# Editing an antibody Fv against a bacterial helix-turn-helix protein

Target, a bacterial helix-turn-helix domain-containing protein: MHELDDRWLSVDEISQYLGVSSDSVYRWIDKHRMPAHKVGRFWKFKKTEVDDWVRGGGASDQANKGGRGA

Starting antibody Fv: VH: QVQLVQSGAEVKKPGASVKVSCKGSGYYIRVLDTHWVRQAPGQRLEWIGEILADHDIIKYNQKFKGRVTLTVDISASTAYMELSSLRSEDTAVYYCARGGLTGELNIWGQGTLVTVSS VL: DVVMTQSPLSLPVTPGEPASISCRSSQSLLDSDGDTVLNWYLQKPGQSPQLLIYGISNRFSGVPDRFSGSGSGTDFTLKISRVEAEDVGVYYCMQADEDTVTFGQGTKVEIK

The predicted pose of the binder on its target:
């Protein structure tokens, strides 16, 4: 079983998986609706949800301009 | 560019209530926690509570025994803290702060002095 | 509730010298998942607190690398490798468990 496939990932783990900084993940949750779930005081991620969001173009700067802001 | 801007100083009598506002800009207030922390003169920081509007998650410091109410007006990007049945020991600077991804308080408002005097 | 105890409470320093601040919790902050909320904040004179370190050892964005955090269990340390004049103020450690957030008493750092 792949260690990332079926579990809740931390900010550090999803950052490593995507090859980006934690600051990028922070901005994506805030401005790009990156799928994230609060578990206790920590935000956690499901790899499959994040993969779907990336494939849908959510990580691009154009998604922020065309998406739902605050 | 992320900021929290709080309402101005308040002077109240014992037994009254105060409602402090905290307007967030540069981020979507619904998505991240807003915390409230106070500091009485010469004292340590004291956590009052937190609210995450997106999931209606509200947590309070038990010390306040139901005297505090936290709300968020998402459309105005503004969090509120209301403290009732004020006492002289409630005199403090009240801060709002944005919660981060790992429980940290990463952006703080400028503080609101609330003075309770007879 | 978890009690956070800082030492020293007052720390006069000479610019260019190192400084070290200790924070001890009344119970272990090491949870089964490794998800520890242990943070350090600086409150400069007349200002709001600002985040320095989160998750024991991670510097927040824009925090100079002269600041470092370490520790585990009940014992945590903030170090400043070379104190600068702008570092004066009160330093607070903070923990959070699922339901509460508590701060240490503060350590006042001032230039001699």
């Amino acid at each position: 079983m792949h260690e990332l496939d079926d579990r809740w990932l931390s900010v550090d783990e999803i950052s490593q998986y995507l090859g980006v900084s934690s600051d990028s993940v922070y901005r994506w949750i805030d401005k790009h609706r990156m799928p994230a779930h609060k578990v206790g005081r920590f935000w956690k991620f499901k790899k499959t949800e994040v993969d779907d969001w990336v494939r849908g173009g959510g990580a691009s700067d154009q998604a922020n301009k065309g998406g739902r802001g605050a | 560019q992320v900021q929290l801007v709080q309402s101005g100083a308040e002077v109240k009598k014992p037994g009254a209530s105060v409602k402090v506002s905290c307007k967030g800009s540069g981020y979507y207030i619904r998505v991240l926690d807003t915390h409230w922390v106070r500091q009485a003169p010469g004292q340590r920081l004291e956590w009052i509570g937190e609210i995450l509007a997106d999931h209606d998650i509200i947590k309070y410091n038990q010390k306040f025994k139901g005297r505090v109410t936290l709300t968020v007006d998402i459309s105005a990007s503004t969090a509120y803290m209301e403290l009732s049945s004020l006492r002289s020991e409630d005199t403090a600077v009240y801060y709002c702060a944005r919660g981060g991804l790992t429980g940290e308080l990463n952006i703080w408002g400028q503080g609101t002095l609330v003075t309770v005097s007879s | 509730d978890v009690v956070m105890t800082q030492s020293p409470l007052s720390l006069p320093v000479t610019p260019g010298e190192p400084a070290s601040i200790s924070c001890r919790s009344s119970q272990s902050l090491l949870d089964s998942d490794g998800d520890t909320v242990l943070n350090w904040y600086l409150q400069k004179p007349g200002q709001s607190p600002q985040l320095l370190i989160y998750g024991i050892s991670n510097r927040f964005s824009g925090v100079p690398d002269r600041f470092s955090g370490s520790g585990s269990g009940t014992d945590f340390t903030l170090k400043i490798s070379r104190v600068e004049a702008e570092d004066v103020g009160v330093y607070y450690c903070m923990q959070a468990d699922e339901d509460t957030v508590t701060f240490g008493q503060g350590t006042k750092v001032e230039i001699k």

The site spans helices bearing target Val11, Tyr26, Ile29 and Asp30, and a strand-and-loop stretch bearing Lys38, Arg41, Phe42, Trp43 and Lys44. Binder residues are marked HC (heavy chain) or LC (light chain) and numbered sequentially along each chain. All structures and binding effects here are computed predictions, not laboratory measurements. Each variant is made from, and compared with, the incumbent, the best design so far.

## HC leucine 101 to proline

HC Leu101 rests against target Val11, Tyr26, Ile29 and Trp43, sharing a backbone hydrogen bond with the last. What does proline do?

The edit is predicted to be neutral. The pose shifts and proline keeps only target Val11, but new contacts, including HC Tyr28 against target Tyr26 and Arg27, may compensate.

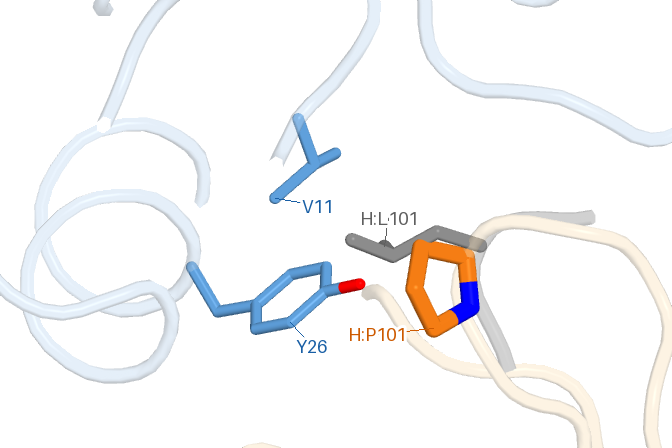
HC leucine 101 (gray, old binder overlaid on the new pose) to proline (orange), with target Val11 and Tyr26 (blue). Only one of the repeated predictions is pictured each time, with dashes for its possible hydrogen bonds; the text follows the consensus of the predictions, so the two can differ.

## HC leucine 32 to methionine

HC Leu32 lies against target Tyr26. How does methionine compare?

Predicted affinity holds steady. Methionine meets the same ring, apparently an equivalent hydrophobic contact.

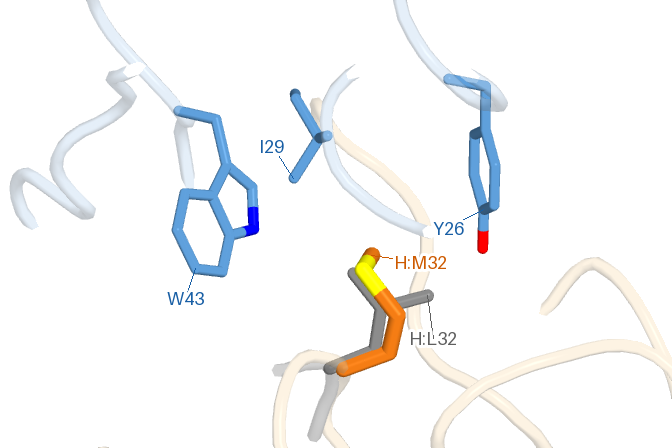
HC leucine 32 to methionine, with target Tyr26, Ile29 and Trp43.

## HC tyrosine 28 to methionine, HC aspartate 33 to lysine, LC alanine 96 to tryptophan

The original residues make, respectively, a backbone hydrogen bond to target Asp30, a salt bridge with Lys38 and contact with Arg41. What follows their replacement?

Predicted affinity falls sharply, and no reliable pose emerges. Charge repulsion at target Lys38 may contribute, though no edit is isolated.

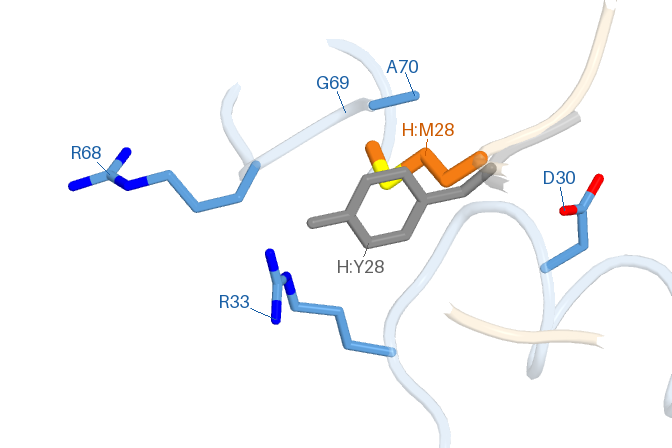
HC tyrosine 28 to methionine, overlaid on the earlier pose, with target Asp30 and Arg33.

## HC aspartate 33 to glutamate, LC aspartate 35 to tryptophan

HC Asp33 pairs with target Lys38, while LC Asp35 pairs with target Lys44 and touches Phe42. How does this variant fare?

It underperforms in silico and cannot be placed with confidence. Losing the LC charge is one possible cause.

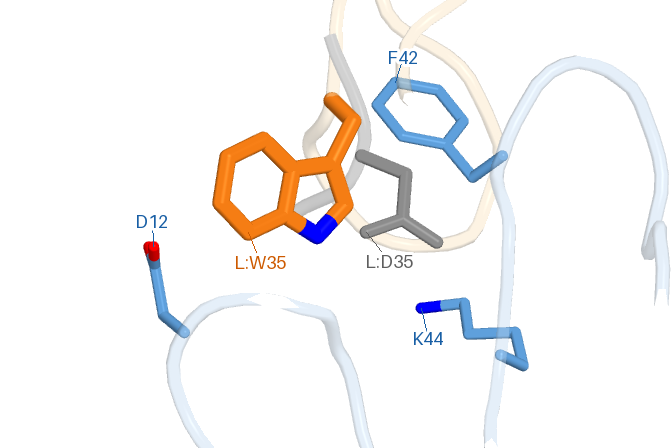
LC aspartate 35 to tryptophan, with target Asp12, Phe42 and Lys44.

## LC aspartate 99 to tyrosine

LC Asp99 only grazes target Arg41. What does an aromatic ring do here?

Predicted binding is essentially unchanged. Tyrosine's contact is equally marginal, suggesting a peripheral position.

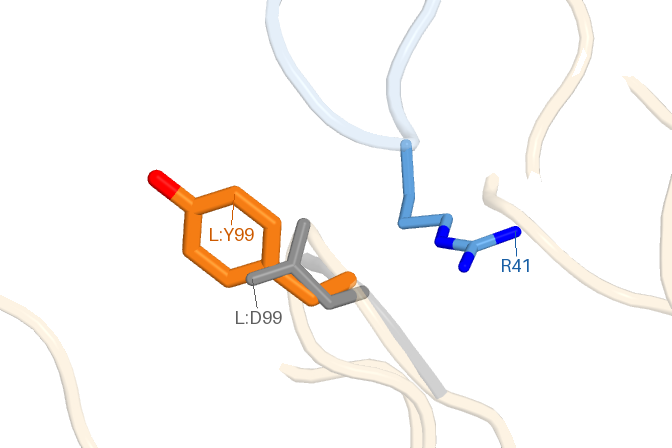
LC aspartate 99 to tyrosine, with target Arg41.

## HC glycine 26 to arginine, LC aspartate 35 to proline, LC serine 61 to lysine

HC Gly26 brushes target Asp30 and Lys31, LC Asp35 engages target Phe42 and Lys44, and LC Ser61 has no lasting contact. What results?

The combination is predicted to diminish binding. Its pose is uncertain, but removing the acid facing target Lys44 may matter.

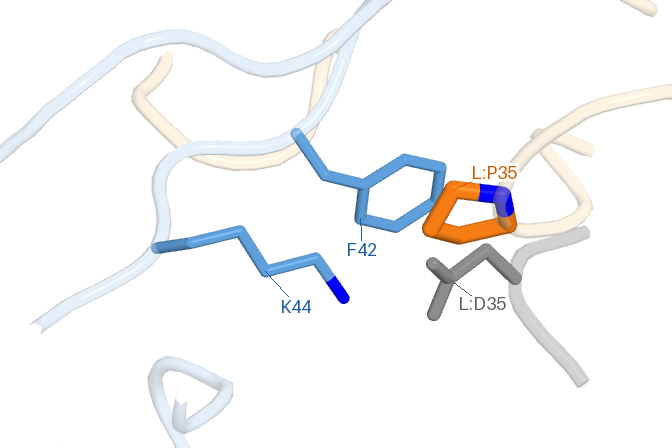
LC aspartate 35 to proline, overlaid on the earlier pose, with target Phe42 and Lys44.

## HC glutamate 50 to tryptophan, LC aspartate 35 to tyrosine

HC Glu50 forms salt bridges with target Lys38 and Arg41, as LC Asp35 does with target Lys44. How do aromatics compare?

They are predicted to be strongly deleterious. No dependable pose remains, plausibly because this basic patch loses two acidic partners.

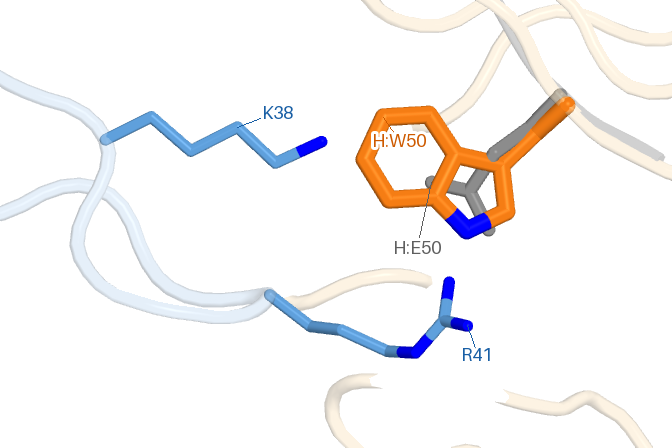
HC glutamate 50 to tryptophan, overlaid on the earlier pose, with target Lys38 and Arg41.

## HC aspartate 33 to tyrosine, HC lysine 59 to arginine, LC serine 61 to arginine

Of these, only HC Asp33 has a steady partner, target Lys38. What happens?

Predicted affinity falls, and the pose is unresolved. The lost salt bridge is a reasonable but unproven suspect.

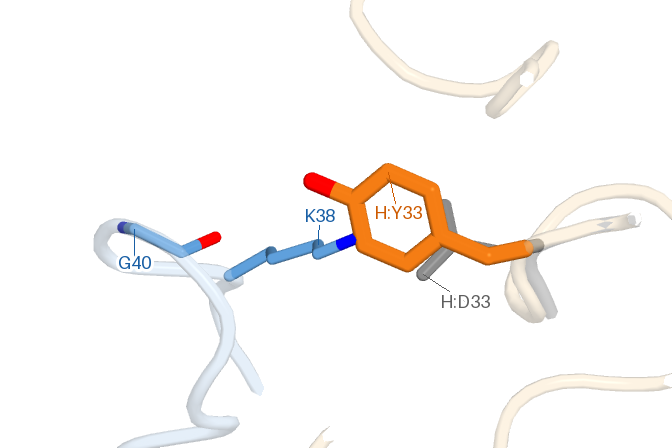
HC aspartate 33 to tyrosine, overlaid on the earlier pose, with target Lys38 and Gly40.

## HC glycine 100 to leucine, LC glutamate 98 to threonine

HC Gly100 skims target Tyr26 and Trp43, and the LC Glu98 backbone hydrogen-bonds to target Arg41. What is the effect?

The variant underperforms badly in silico. With no trustworthy pose, contacts cannot explain why.

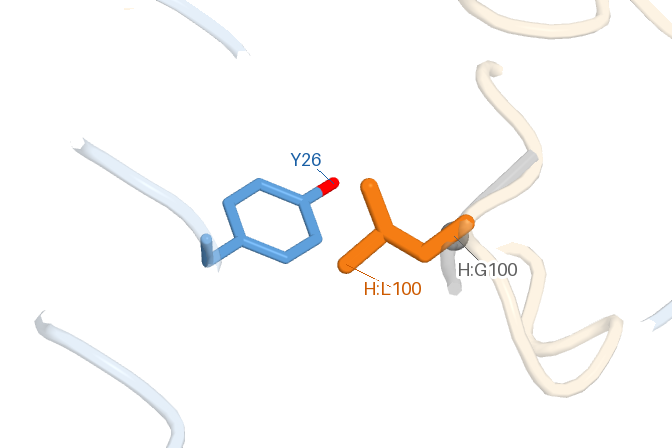
HC glycine 100 to leucine, overlaid on the earlier pose, with target Tyr26.

## HC leucine 32 to tyrosine, HC leucine 101 to lysine

Both leucines touch target Tyr26, and HC Leu101 also meets target Val11, Ile29 and Trp43. How do more polar residues fare?

Predicted affinity rises greatly, and this variant becomes the incumbent. HC Tyr32 keeps target Tyr26. HC Lys101 lies along target Val11 and Tyr26, adding a salt bridge to Asp12 and a hydrogen bond to Ser22. The pose shifts, bringing HC Arg30 against target Asp30 and costing backbone bonds to target Arg41 and Trp43. Lysine's hydrocarbon stem and charged tip seem to suit this mixed surface, though neither edit is tested alone.

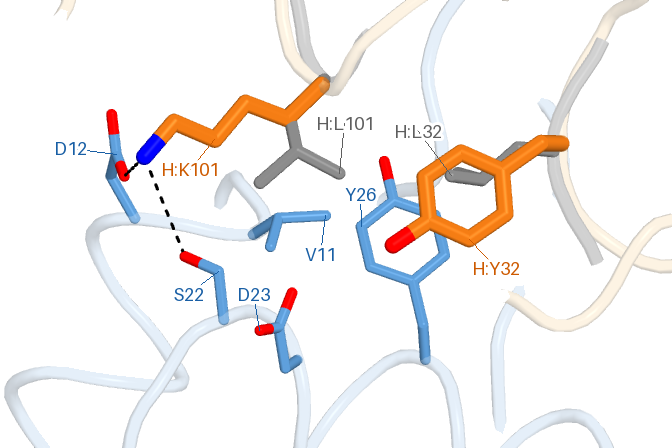
HC leucine 101 to lysine and leucine 32 to tyrosine, old binder overlaid on the new pose, with target Val11, Asp12, Ser22 and Tyr26.

## HC arginine 30 to histidine, LC aspartate 97 to tryptophan

HC Arg30 salt-bridges and hydrogen-bonds to target Asp30, while the LC Asp97 backbone bonds to target Arg41. What do rings do here?

The pair is predicted to diminish binding severely. The pose is unreliable, and either edit could be responsible.

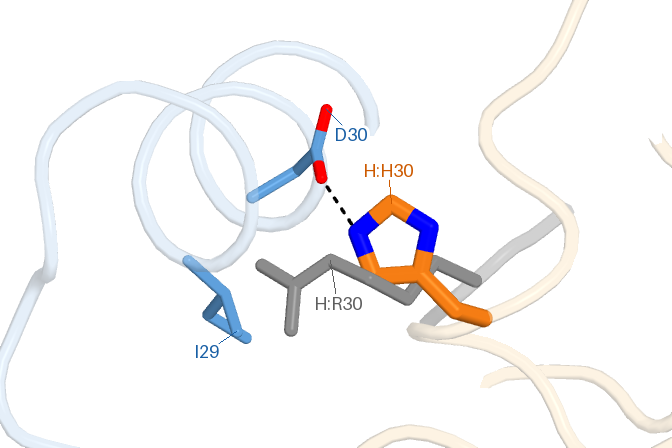
HC arginine 30 to histidine, with target Ile29 and Asp30.

## HC arginine 30 to lysine

HC Arg30 pairs with target Asp30. How does another positive residue compare?

The modelled interface deteriorates. Lysine scarcely reaches target Asp30, suggesting that arginine's length and forked tip matter beyond charge.

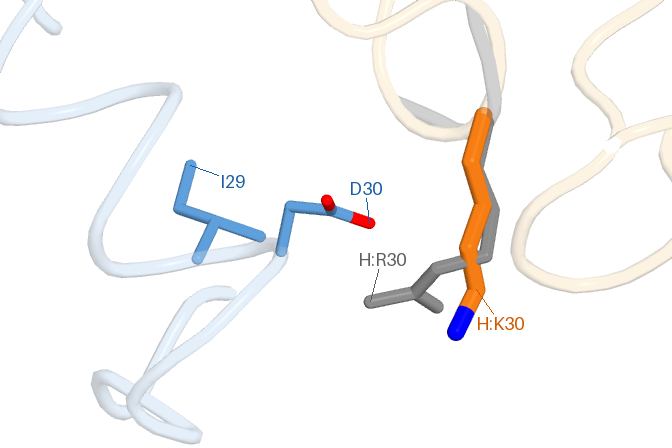
HC arginine 30 to lysine, with target Ile29 and Asp30.

## HC glycine 99 to leucine

HC Gly99 has no consistent target contact. What does adding a side chain do?

It is predicted to boost binding and is carried forward. Leucine settles against target Arg41, probably filling spare space. HC Glu50 also gains packing there, while LC Ala96 and LC Thr100 lose interactions with that arginine.

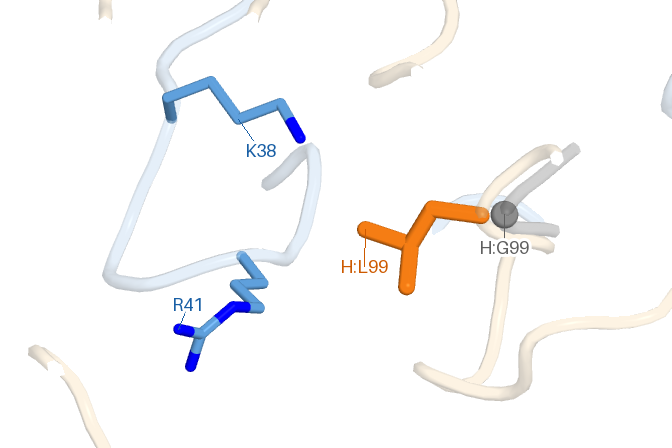
HC glycine 99 to leucine, with target Lys38 and Arg41.

## HC tyrosine 28 to leucine, HC arginine 30 to threonine

HC Tyr28 covers target Arg27, Asp30 and Lys31, and HC Arg30 pairs with that aspartate. How do smaller residues perform?

They underperform in silico. Leucine loses target Lys31 and threonine offers a hydrogen bond in place of the salt bridge, so both may contribute.

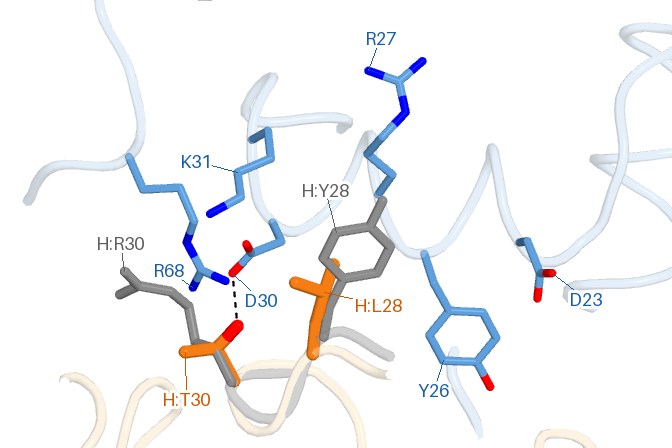
HC tyrosine 28 to leucine and arginine 30 to threonine, with target Arg27, Asp30 and Lys31.

## HC arginine 30 to glycine

What happens without the side chain that salt-bridges to target Asp30?

Predicted affinity falls steeply. Glycine makes no stable contact, and a new salt bridge between HC Asp54 and target Arg68 apparently cannot compensate.

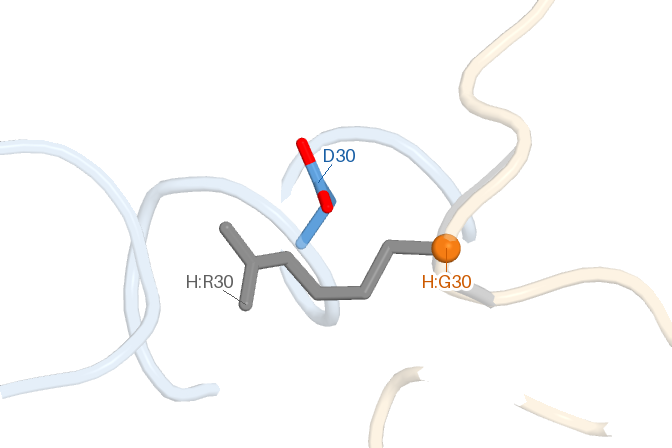
HC arginine 30 to glycine, with target Asp30.

## LC glutamate 98 to aspartate

LC Glu98 now only brushes target Gly40 and Arg41. Does its length matter?

Shortening it is predicted to be neutral. Aspartate still grazes target Arg41, so little seems at stake.

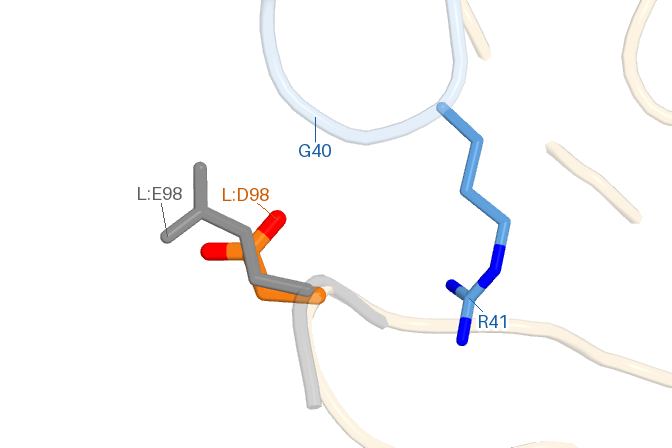
LC glutamate 98 to aspartate, with target Gly40 and Arg41.

## HC tyrosine 32 to glutamine, HC aspartate 33 to glutamate

HC Tyr32 leans on target Tyr26, and HC Asp33 pairs with target Lys38. What do these edits bring?

They are predicted to be deleterious. Both contacts survive, and glutamate adds a salt bridge to target Arg41. Lost packing elsewhere, including HC Leu52 against target Trp43, may outweigh that gain.

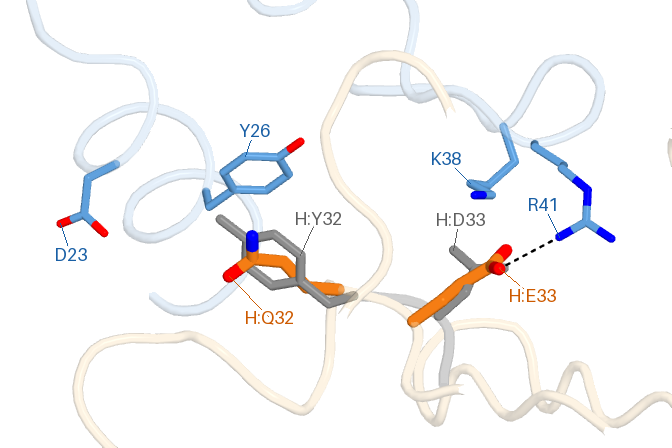
HC aspartate 33 to glutamate and tyrosine 32 to glutamine, with target Tyr26, Lys38 and Arg41.

## HC aspartate 54 to leucine, HC threonine 102 to histidine, LC alanine 96 to glycine

All three make glancing contacts: HC Asp54 with target Trp43, HC Thr102 with target Asp12 and Phe42, and LC Ala96 with target Arg41. What results?

The modelled interface improves, and all three edits are kept. Leucine rests on target Trp43 and histidine hydrogen-bonds to target Asp12, while glycine stays marginal. LC Thr100 regains its backbone bond to target Arg41. Any of these changes could contribute.

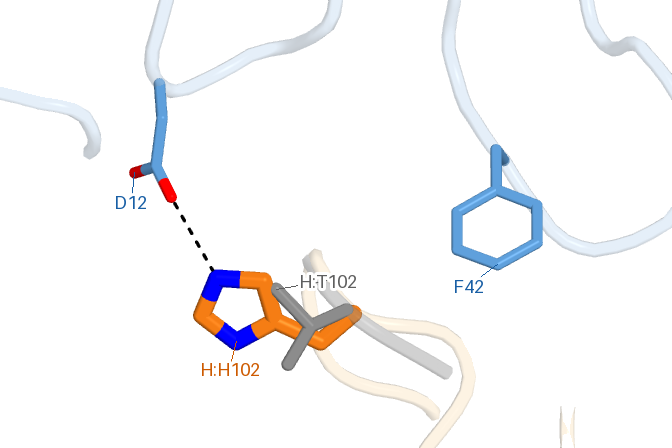
HC threonine 102 to histidine, with target Asp12 and Phe42.

## The resulting design

This last variant is the overall best, far outperforming the start in silico: VH: QVQLVQSGAEVKKPGASVKVSCKGSGYYIRVYDTHWVRQAPGQRLEWIGEILALHDIIKYNQKFKGRVTLTVDISASTAYMELSSLRSEDTAVYYCARLGKHGELNIWGQGTLVTVSS VL: DVVMTQSPLSLPVTPGEPASISCRSSQSLLDSDGDTVLNWYLQKPGQSPQLLIYGISNRFSGVPDRFSGSGSGTDFTLKISRVEAEDVGVYYCMQGDEDTVTFGQGTKVEIK

It carries HC Tyr32, Leu54, Leu99, Lys101 and His102, plus LC Gly96.

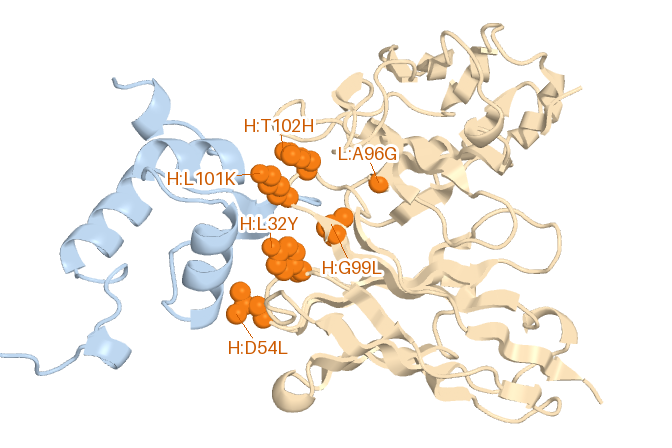
The final complex, target pale blue and binder pale orange, with side chains that differ from the start as orange spheres.

## What this target wants

The predictions favor matching charges on both parts of the site. Acids at HC 33, HC 50 and LC 35 face target Lys38, Arg41 and Lys44. On the helices, arginine at HC 30 pairs with target Asp30, while lysine at HC 101 and histidine at HC 102 engage target Asp12.

They also favor packing around those charges: tyrosines at HC 28 and HC 32 against target Arg27 and Tyr26, leucines at HC 52 and HC 54 against target Trp43, and leucine at HC 99 against target Arg41. Single edits support HC Arg30 and HC Leu99 most directly.

The predictions argue against replacing HC Arg30, even with lysine. They also discourage altering the three acids or enlarging HC Gly100, although that evidence comes only from combined edits.